Researcher: The target is a putative orfan protein from Tupanvirus, possibly just one domain of it, and the binder is a nanobody. The site spans helices and loops, with an acidic patch beside exposed hydrophobic side chains.

Target: MMHFENLSEEEIIENRDKICFSHLLNNRKLSVPTLEKLLGYINLKQTLITQDLTPEFVVNFVLNEEYQEEDDEKTITIDLILQHQKFCRDDILKLYNNN

Starting nanobody: QVQLQESGGGLVQAGGSLRLSCAASGSIFILYTIDWDRQAPGKQRELVATIDRFGNTNYADSVKGRFTISRDNAKNTVYLQMNSLKPEDTAVYYCNAKRRRRSGSLVEYWGQGTQVTVSS

A model of the two together, with the target as the first chain:
């Protein structure tokens, strides 16, 4: 078992193939740049519930059908995001409409 | 749905330079490996250059030292800088974006291609 509470974010990225991200995300907050490098390894629904995201991350990845691979990720709504994130609906809608 | 658009092709004299661009719409490139392939008349398509999601590059021997692949994830664009062009580089150049889903399945998109013609 890898003890991820003591790893740097760079070490987490380097060891990404060996880490249980379901466990890590429930126990630790990662920066948005690190979360971006872990895309493809992390579940987006768990990420939005456990991590502090930006509106850009949400629009570019969490609400993006190309990156919603699992069934639970495909059910993510703006309302669910607003329940768990500090930004408001307008922050999302401005970016979403500009896309 | 990802759409890829190549641009920057054209006619150039031998020894000249061109810069190709591959811009994606509808998706962010951050997870994708991007290839440039080319196909000359009567020849099979060949891999020219590749860049993975972490920025690691590789090149065909025929272009190494003359071509440089780069990516700008903020602009959702990949570039191929082609220097010291030779008539043998004449081909249609294709952008290819690919990644593997967590399930293991391959996702792959191709552009329509852009013509590069190098005159002697």
């Amino acid at each position: 078992m890898m003890h991820f509470e003591n790893l740097s974010e760079e070490e987490i990225i380097e060891n990404r193939d060996k880490i249980c991200f379901s466990h890590l995300l429930n126990n630790r907050k990662l920066s948005v740049p690190t979360l971006e490098k872990l895309l493809g390894y992390i579940n987006l629904k768990q990420t939005l519930i456990t991590q502090d995201l930006t509106p850009e991350f949400v629009v570019n990845f969490v609400l993006n059908e190309e990156y919603q691979e699992e069934d639970d990720e495909k059910t993510i709504t703006i309302d669910l995001i607003l329940q768990h994130q500090k930004f408001c609906r307008d922050d999302i809608l401005k970016l979403y409409n500009n896309n | 749905q990802v759409q890829l658009q190549e641009s920057g092709g054209g006619l150039v004299q031998a020894g000249g330079s061109l810069r190709l661009s591959c811009a994606a719409s509808g998706s962010i490139f951050i997870l994708y490996t991007i290839d440039w392939d080319r196909q000359a008349p009567g020849k099979q398509r060949e891999l020219v250059a590749t860049i993975d999601r972490f920025g690691n590059t590789n090149y065909a021997d025929s272009v190494k030292g003359r071509f440089t692949i780069s990516r700008d994830n903020a602009k959702n664009t990949v570039y191929l800088q082609m220097n010291s062009l030779k008539p043998e580089d004449t081909a249609v150049y294709y952008c290819n974006a690919k990644r593997r889903r967590r399930s293991g399945s391959l996702v792959e998109y191709w552009g329509q291609g852009t013509q590069v013609t190098v005159s002697s």

Numbering runs sequentially along each chain, not by an antibody scheme. How does the nanobody sit?

Modeller: Every structure and outcome here comes from computation, with nothing measured in an assay. CDR1 lies against target L39, F61, E66 and Y67. CDR2 meets target R16 and the backbone of K37 and L39. CDR3 brings arginines to the target's acidic E66, E69, E70 and E73. This is our initial working design.

Researcher: What happens with F54L+R101G+Y109T?

Modeller: Predicted affinity decreases. In the working design, F54 rests against target R16, R101 lies along E69, and Y109 grazes E66. The variant has no reliable placement, so its contacts are unknown. All the replacements are smaller, suggesting lost contact surface, but no single edit can be blamed.

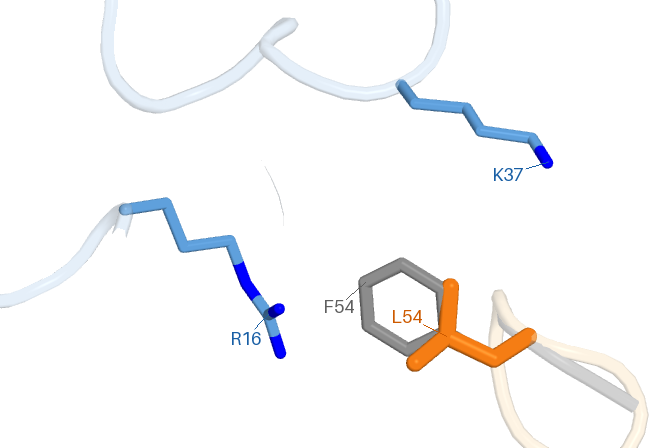
F54L near target R16 and K37, overlaid on the earlier pose, with the old side chain gray, the new one orange and target residues blue. In every panel, a dashed line is a polar contact in that particular model; the text goes by what most predictions agree on, which may be fewer bonds.

Researcher: And F54Y+R99K+R102Q?

Modeller: It is predicted to bind worse, with no dependable pose. R99 forms salt bridges with target E66 and E69, while R102 pairs with E69, E70 and E73 and hydrogen-bonds to the I42 backbone. Lysine lacks arginine's branched hydrogen-bonding head and glutamine lacks its charge, which may matter more than the hydroxyl added at 54.

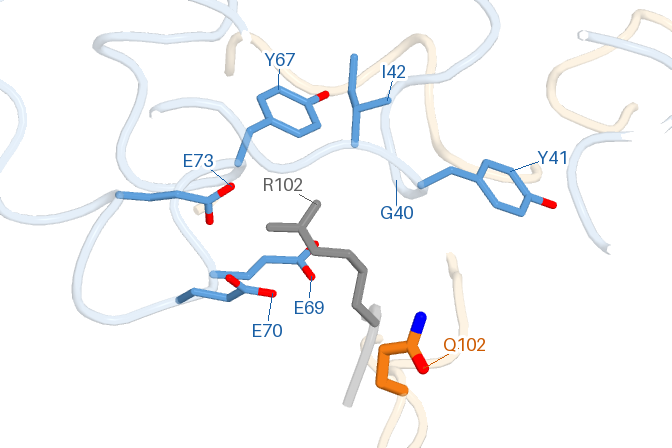
R102Q overlaid on the earlier pose, near target I42, E69, E70 and E73.

Researcher: What about R101L+S105E?

Modeller: Predicted affinity is essentially unchanged. Leucine lies against target E69 as arginine does, so position 101 seems not to need a charge. Position 105 has no lasting contact either way. In CDR1, S27 gains hydrogen bonds to target N64, E66 and Y67, while I28 and Y32 lose hydrogen bonds and I30 leaves target E36. The working design stays.

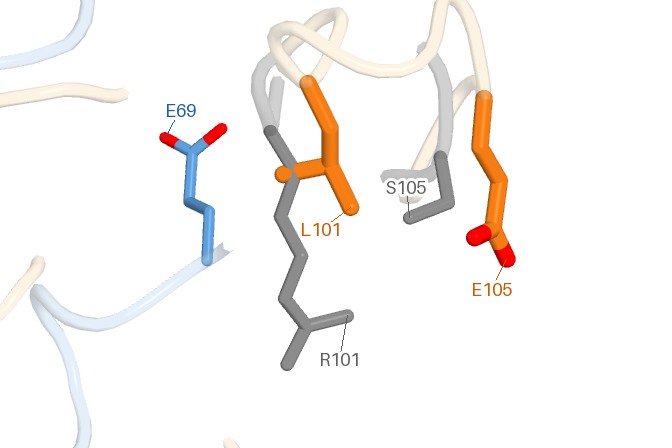
R101L+S105E, with target E69.

Researcher: How does I28L+R53T+Y109F fare?

Modeller: It scores below the working design and cannot be placed with certainty. I28 normally touches target N60 and F61, and Y109 only brushes E66. R53 donates hydrogen bonds to the backbone of target K37 and L39. Threonine is probably too short to do that, though the other edits may contribute.

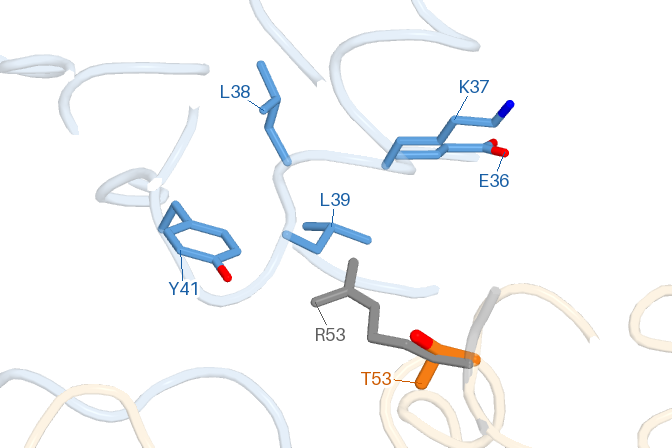
R53T overlaid on the earlier pose, near target K37, L38 and L39.

Researcher: What does G26N+I30P do?

Modeller: The two designs score about level. N26 adds a hydrogen bond to target N64 where glycine offers no contact. P30 keeps isoleucine's contact with target F61 and trades E36 for L39, so that hydrophobic surface apparently accepts a compact ring. Binder V2 also reaches target E66, while R99 leaves Y67. Neither edit is kept.

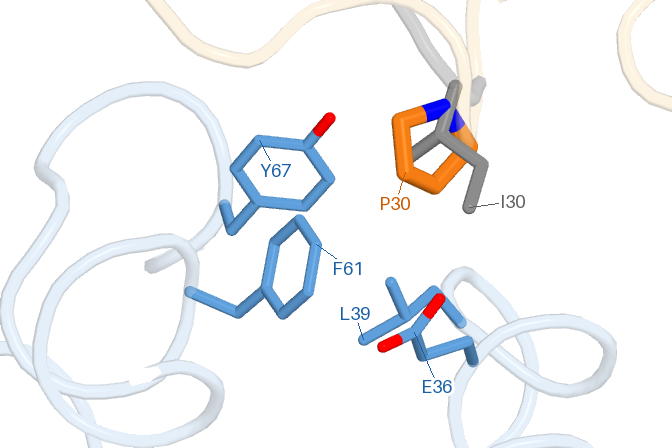
I30P, with target E36, L39, F61 and Y67.

Researcher: And S27R+L31S+R101M+R102Y?

Modeller: Binding is predicted to be worse, and no clear pose emerges. The edits replace S27, which hydrogen-bonds to target Y67, L31, which nestles against L39 and Y67, and the arginines beside E69. Serine offers little hydrophobic surface and tyrosine cannot form R102's salt bridges, so either could be costly.

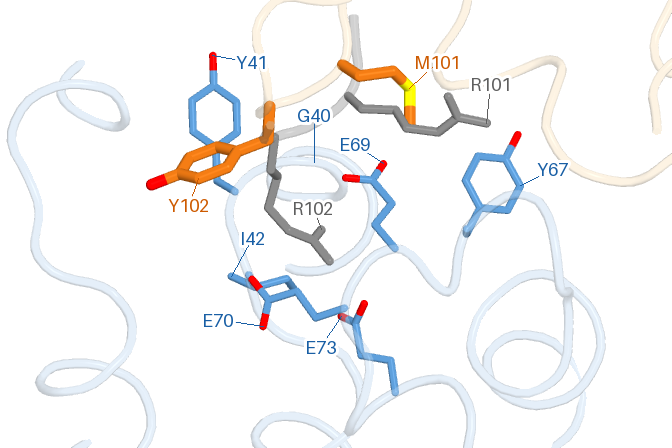
R102Y+R101M overlaid on the earlier pose, near target E69, E70 and E73.

Researcher: What comes of Y32L+E108D?

Modeller: Predicted affinity increases greatly. Y32 touches and hydrogen-bonds to target E66, whereas L32 makes no persistent contact, and position 108 makes none before or after. CDR1 readjusts: S27 gains hydrogen bonds to target N64 and Y67, and I28 now lies against E66. I28 loses its backbone bond to Y67, I30 leaves E36, and R99 leaves Y67. Removing the ring may let the loop settle, but the contacts do not explain so large a gain or separate the edits. This becomes the working design.

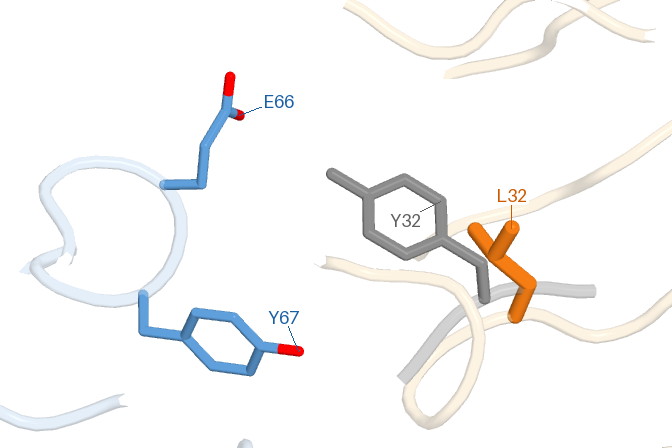
Y32L, with target E66 and Y67.

Researcher: From there, what about S27T+I28Y+L31G+F54L?

Modeller: It scores far below the working design, without a trustworthy pose. S27, I28 and L31 surround target Y67, and F54 now covers target I13, R16 and K37. Adding bulk at 27 and 28 while deleting the side chain at 31 plausibly spoils that fit, and leucine at 54 gives up an aromatic face.

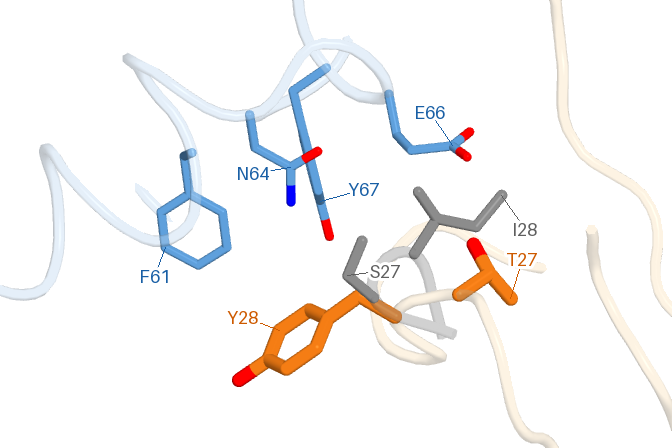
I28Y+S27T overlaid on the earlier pose, near target F61, N64, E66 and Y67.

Researcher: And I28N+F54N?

Modeller: Predicted affinity decreases sharply, and the placement becomes uncertain. I28 sits against target E66 and Y67, and F54 against I13, R16 and K37. Even charged residues have carbon stems that hydrophobic groups can cover, and small, polar asparagine probably does that poorly.

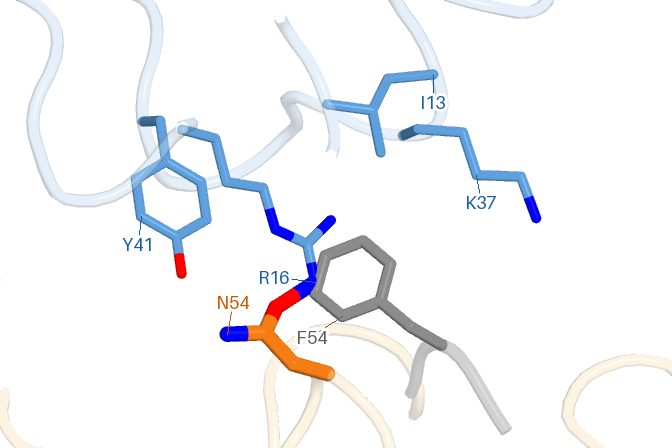
F54N, with target I13, R16, K37 and Y41.

Researcher: How about L31Q+R99Y+R101Y+S103A?

Modeller: It is predicted to bind much worse and finds no settled pose. Glutamine puts a polar group where L31 meets target L39 and Y67. Tyrosine cannot reproduce R99's salt bridge to target E69, a residue that R101 also touches and S103 skims. Hydrophobic fit and charge pairing may both suffer.

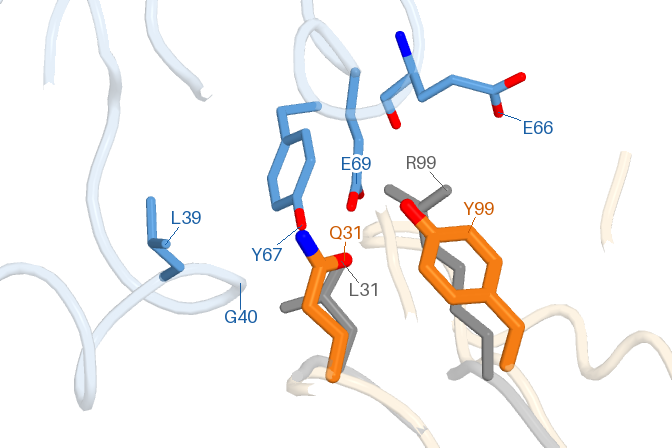
L31Q+R99Y overlaid on the earlier pose, near target L39, E66, Y67 and E69.

Researcher: What does I30V+R53Y+R102H give?

Modeller: A large decrease in predicted affinity, with the pose unresolved. Valine shortens the side chain touching target F61. Tyrosine is unlikely to match R53's bonds to the target backbone, and histidine, shorter and mostly neutral, is unlikely to span target E69, E70 and E73 as R102 does. Their separate costs are unknown.

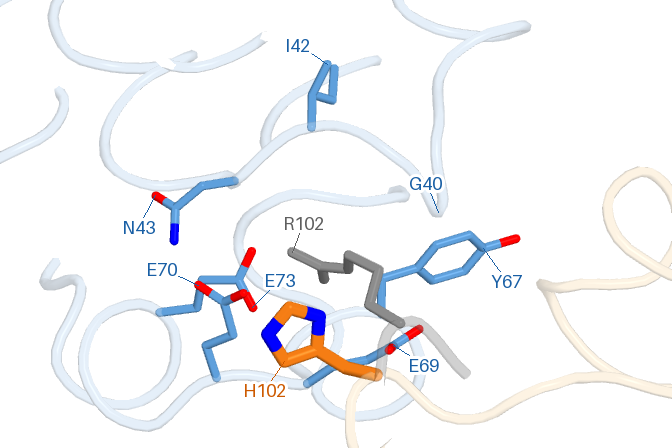
R102H overlaid on the earlier pose, near target I42, E69, E70 and E73.

Researcher: And R102V+S103I?

Modeller: This variant scores well below the working design and has no convincing pose. S103 only skims target E69, whereas R102 lies along G40 and Y41, bonds to the I42 and Y67 backbones, and pairs with the glutamates. Valine's side chain supplies neither reach nor charge, making it the likelier cause, although isoleucine could also crowd the loop.

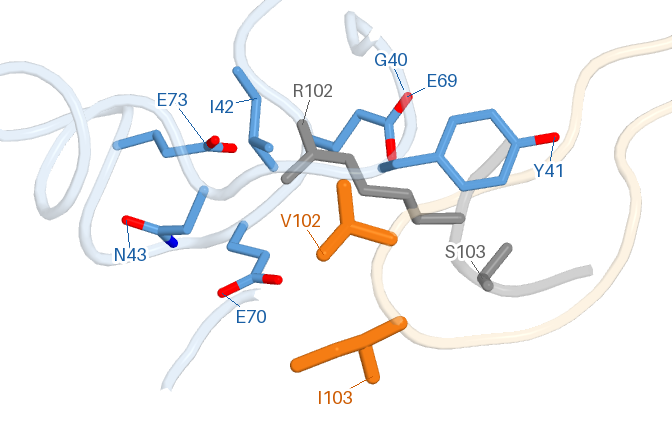
R102V+S103I, with target G40, Y41, E69, E70 and E73.

Researcher: What happens with N56G+R101L+S105E?

Modeller: Predicted affinity increases. L101 keeps arginine's contact with target E69, and positions 56 and 105 have no regular target contact before or after, so the contacts leave the gain unexplained. R101L+S105E is neutral on the starting design, but the background differs here, so N56G cannot take sole credit. All three edits enter the working design.

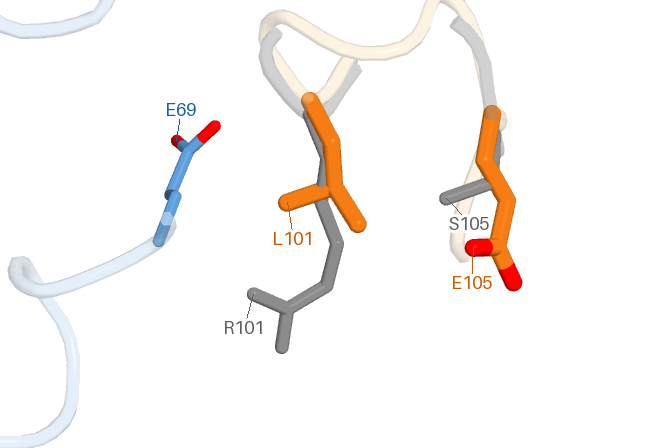
R101L+S105E, with target E69.

Researcher: How does R53I+F54W compare?

Modeller: It is predicted to bind far worse. I53 no longer engages the target, losing arginine's hydrogen bonds to the K37 and L39 backbone. W54 keeps target R16 but exchanges I13 and K37 for Y41. I infer that the exposed backbone needs a long hydrogen-bond donor and that a larger ring next door does not compensate.

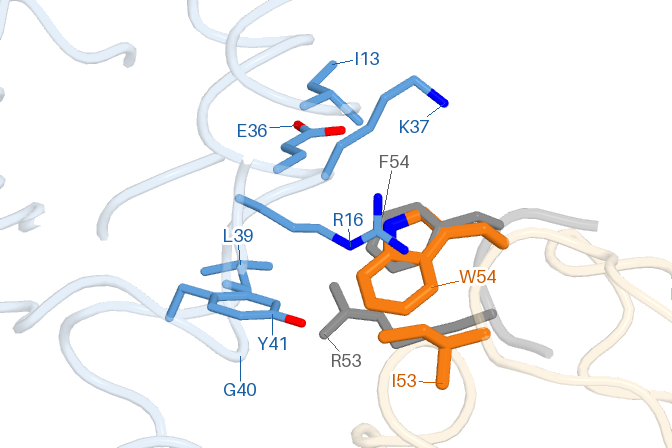
F54W+R53I, with target I13, R16, K37, L39 and Y41.

Researcher: And K98R+V107I?

Modeller: Predicted affinity holds roughly steady. Both edits are conservative, and neither position consistently touches the target with its old or new side chain. The working design is unchanged.

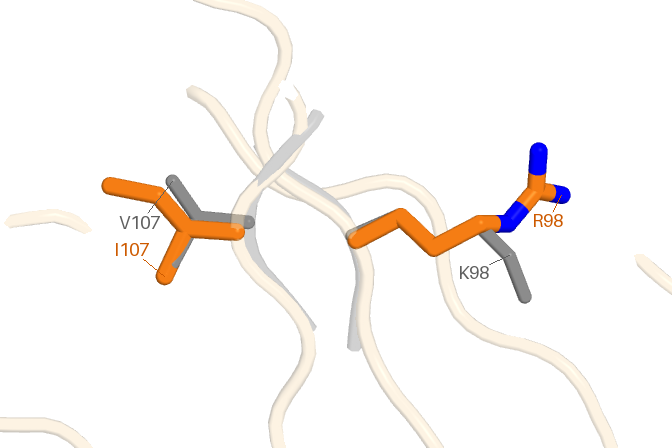
K98R+V107I, with no target residue close enough to be drawn.

Researcher: What about S27R+I30S+L31A+R53Y?

Modeller: Predicted affinity decreases steeply, and no firm pose remains. Arginine may crowd the spot where S27 bonds to target N64 and Y67. Serine and alanine shrink the side chains covering target F61, L39 and Y67, while tyrosine replaces the arginine holding the K37 and L39 backbone. Any of these could contribute.

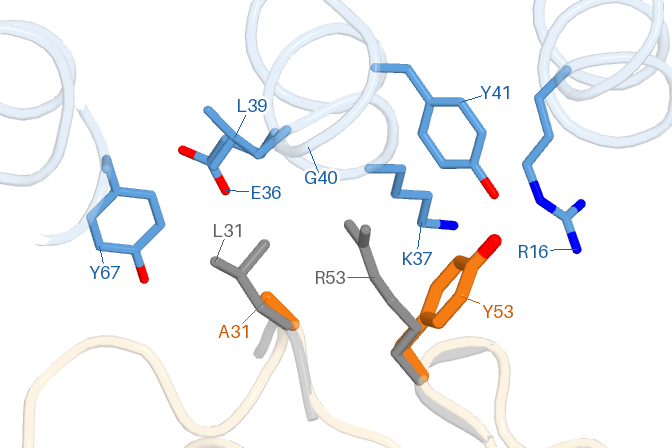
R53Y+L31A overlaid on the earlier pose, near target K37, L39 and Y67.

Researcher: What does I30R+I34V+F54Y+V107I do?

Modeller: It scores above the working design. R30 retains isoleucine's contact with target F61 and adds a salt bridge to E36. Y54 gives up target I13, stays against R16 and K37, and gains a hydrogen bond to the K37 backbone. S27 also gains bonds to target E66, while positions 34 and 107 stay off the interface. Adding polar partners while preserving packing probably helps, though no edit is isolated. The earlier loss with F54Y may therefore reflect the accompanying R99K+R102Q. All four edits are carried forward.

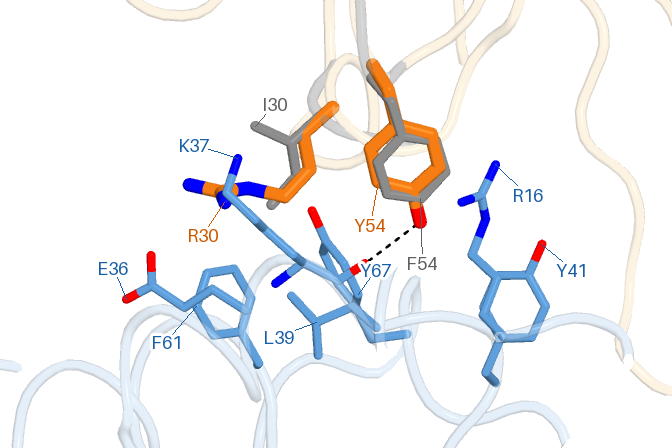
F54Y+I30R, with target R16, E36, K37 and F61.

Researcher: And S27Y+L101K+R102K?

Modeller: It is predicted to bind much worse, with no reliable placement. Tyrosine may be too bulky where S27 bonds to target N64, E66 and Y67. Lysine replaces both L101, against target E69, and R102, among the glutamates. Extra positive charge apparently does not suffice, and arginine's shape may matter, though S27Y clouds that inference.

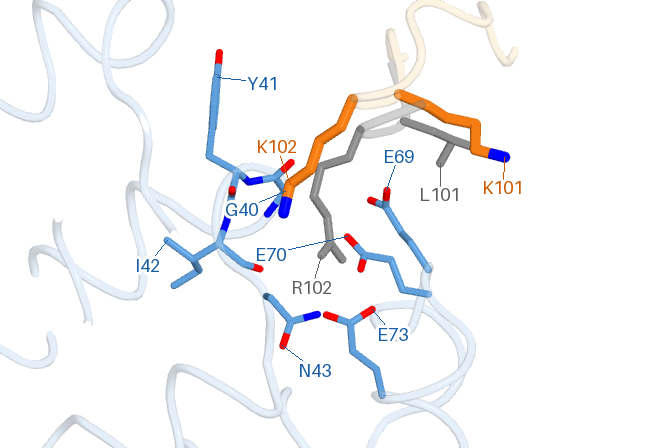
R102K+L101K overlaid on the earlier pose, near target E69, E70 and E73.

Researcher: How about Y54N+R102L?

Modeller: It scores far below the working design, and its pose is in doubt. Asparagine removes the ring lying on target R16 and K37, and leucine cannot form R102's salt bridges to E69, E70 and E73. Both regions probably weaken.

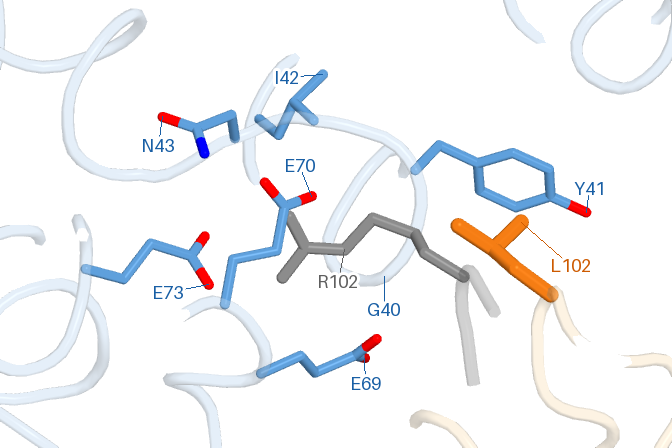
R102L overlaid on the earlier pose, near target I42, E69, E70 and E73.

Researcher: Which design comes out best overall?

Modeller: The working design, carrying I30R+Y32L+I34V+F54Y+N56G+R101L+S105E+V107I+E108D. It is predicted to bind far better than the start, and its interface is modelled with confidence.

Final nanobody: QVQLQESGGGLVQAGGSLRLSCAASGSIFRLLTVDWDRQAPGKQRELVATIDRYGGTNYADSVKGRFTISRDNAKNTVYLQMNSLKPEDTAVYYCNAKRRLRSGELIDYWGQGTQVTVSS

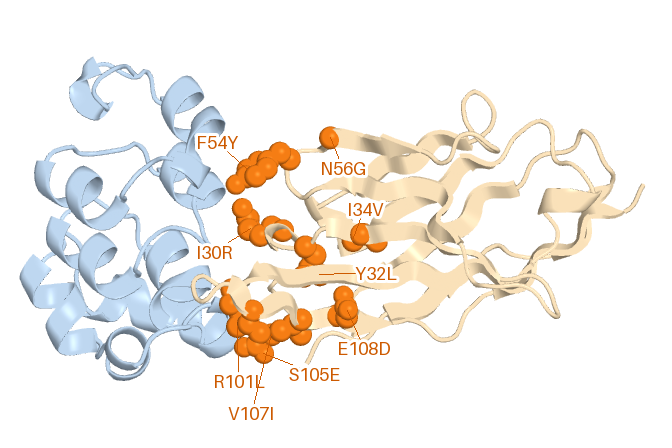
The whole final complex, with the target pale blue, the binder pale orange and side chains differing from the start as orange spheres.

Researcher: What does this target want from a binder?

Modeller: The predictions favor arginine at binder positions 102 and 99, facing the target's acidic patch, and at 53, reaching the backbone of target K37 and L39. In CDR1 they favor a small hydrogen-bonding serine at 27 and aliphatic side chains at 28 and 31, around target Y67. Position 30 accepts varied side chains against target F61, with arginine also reaching E36. Position 54 suits phenylalanine or tyrosine against target R16 and K37. Leucine serves at 101, and Y32L+E108D is favored despite giving up a hydrogen bond.

They argue against replacing R53, R99 or R102, adding bulk at 27, or putting small or polar side chains at 28, 31 or 54. Since every variant combines edits, these preferences are inferences from the pattern across them.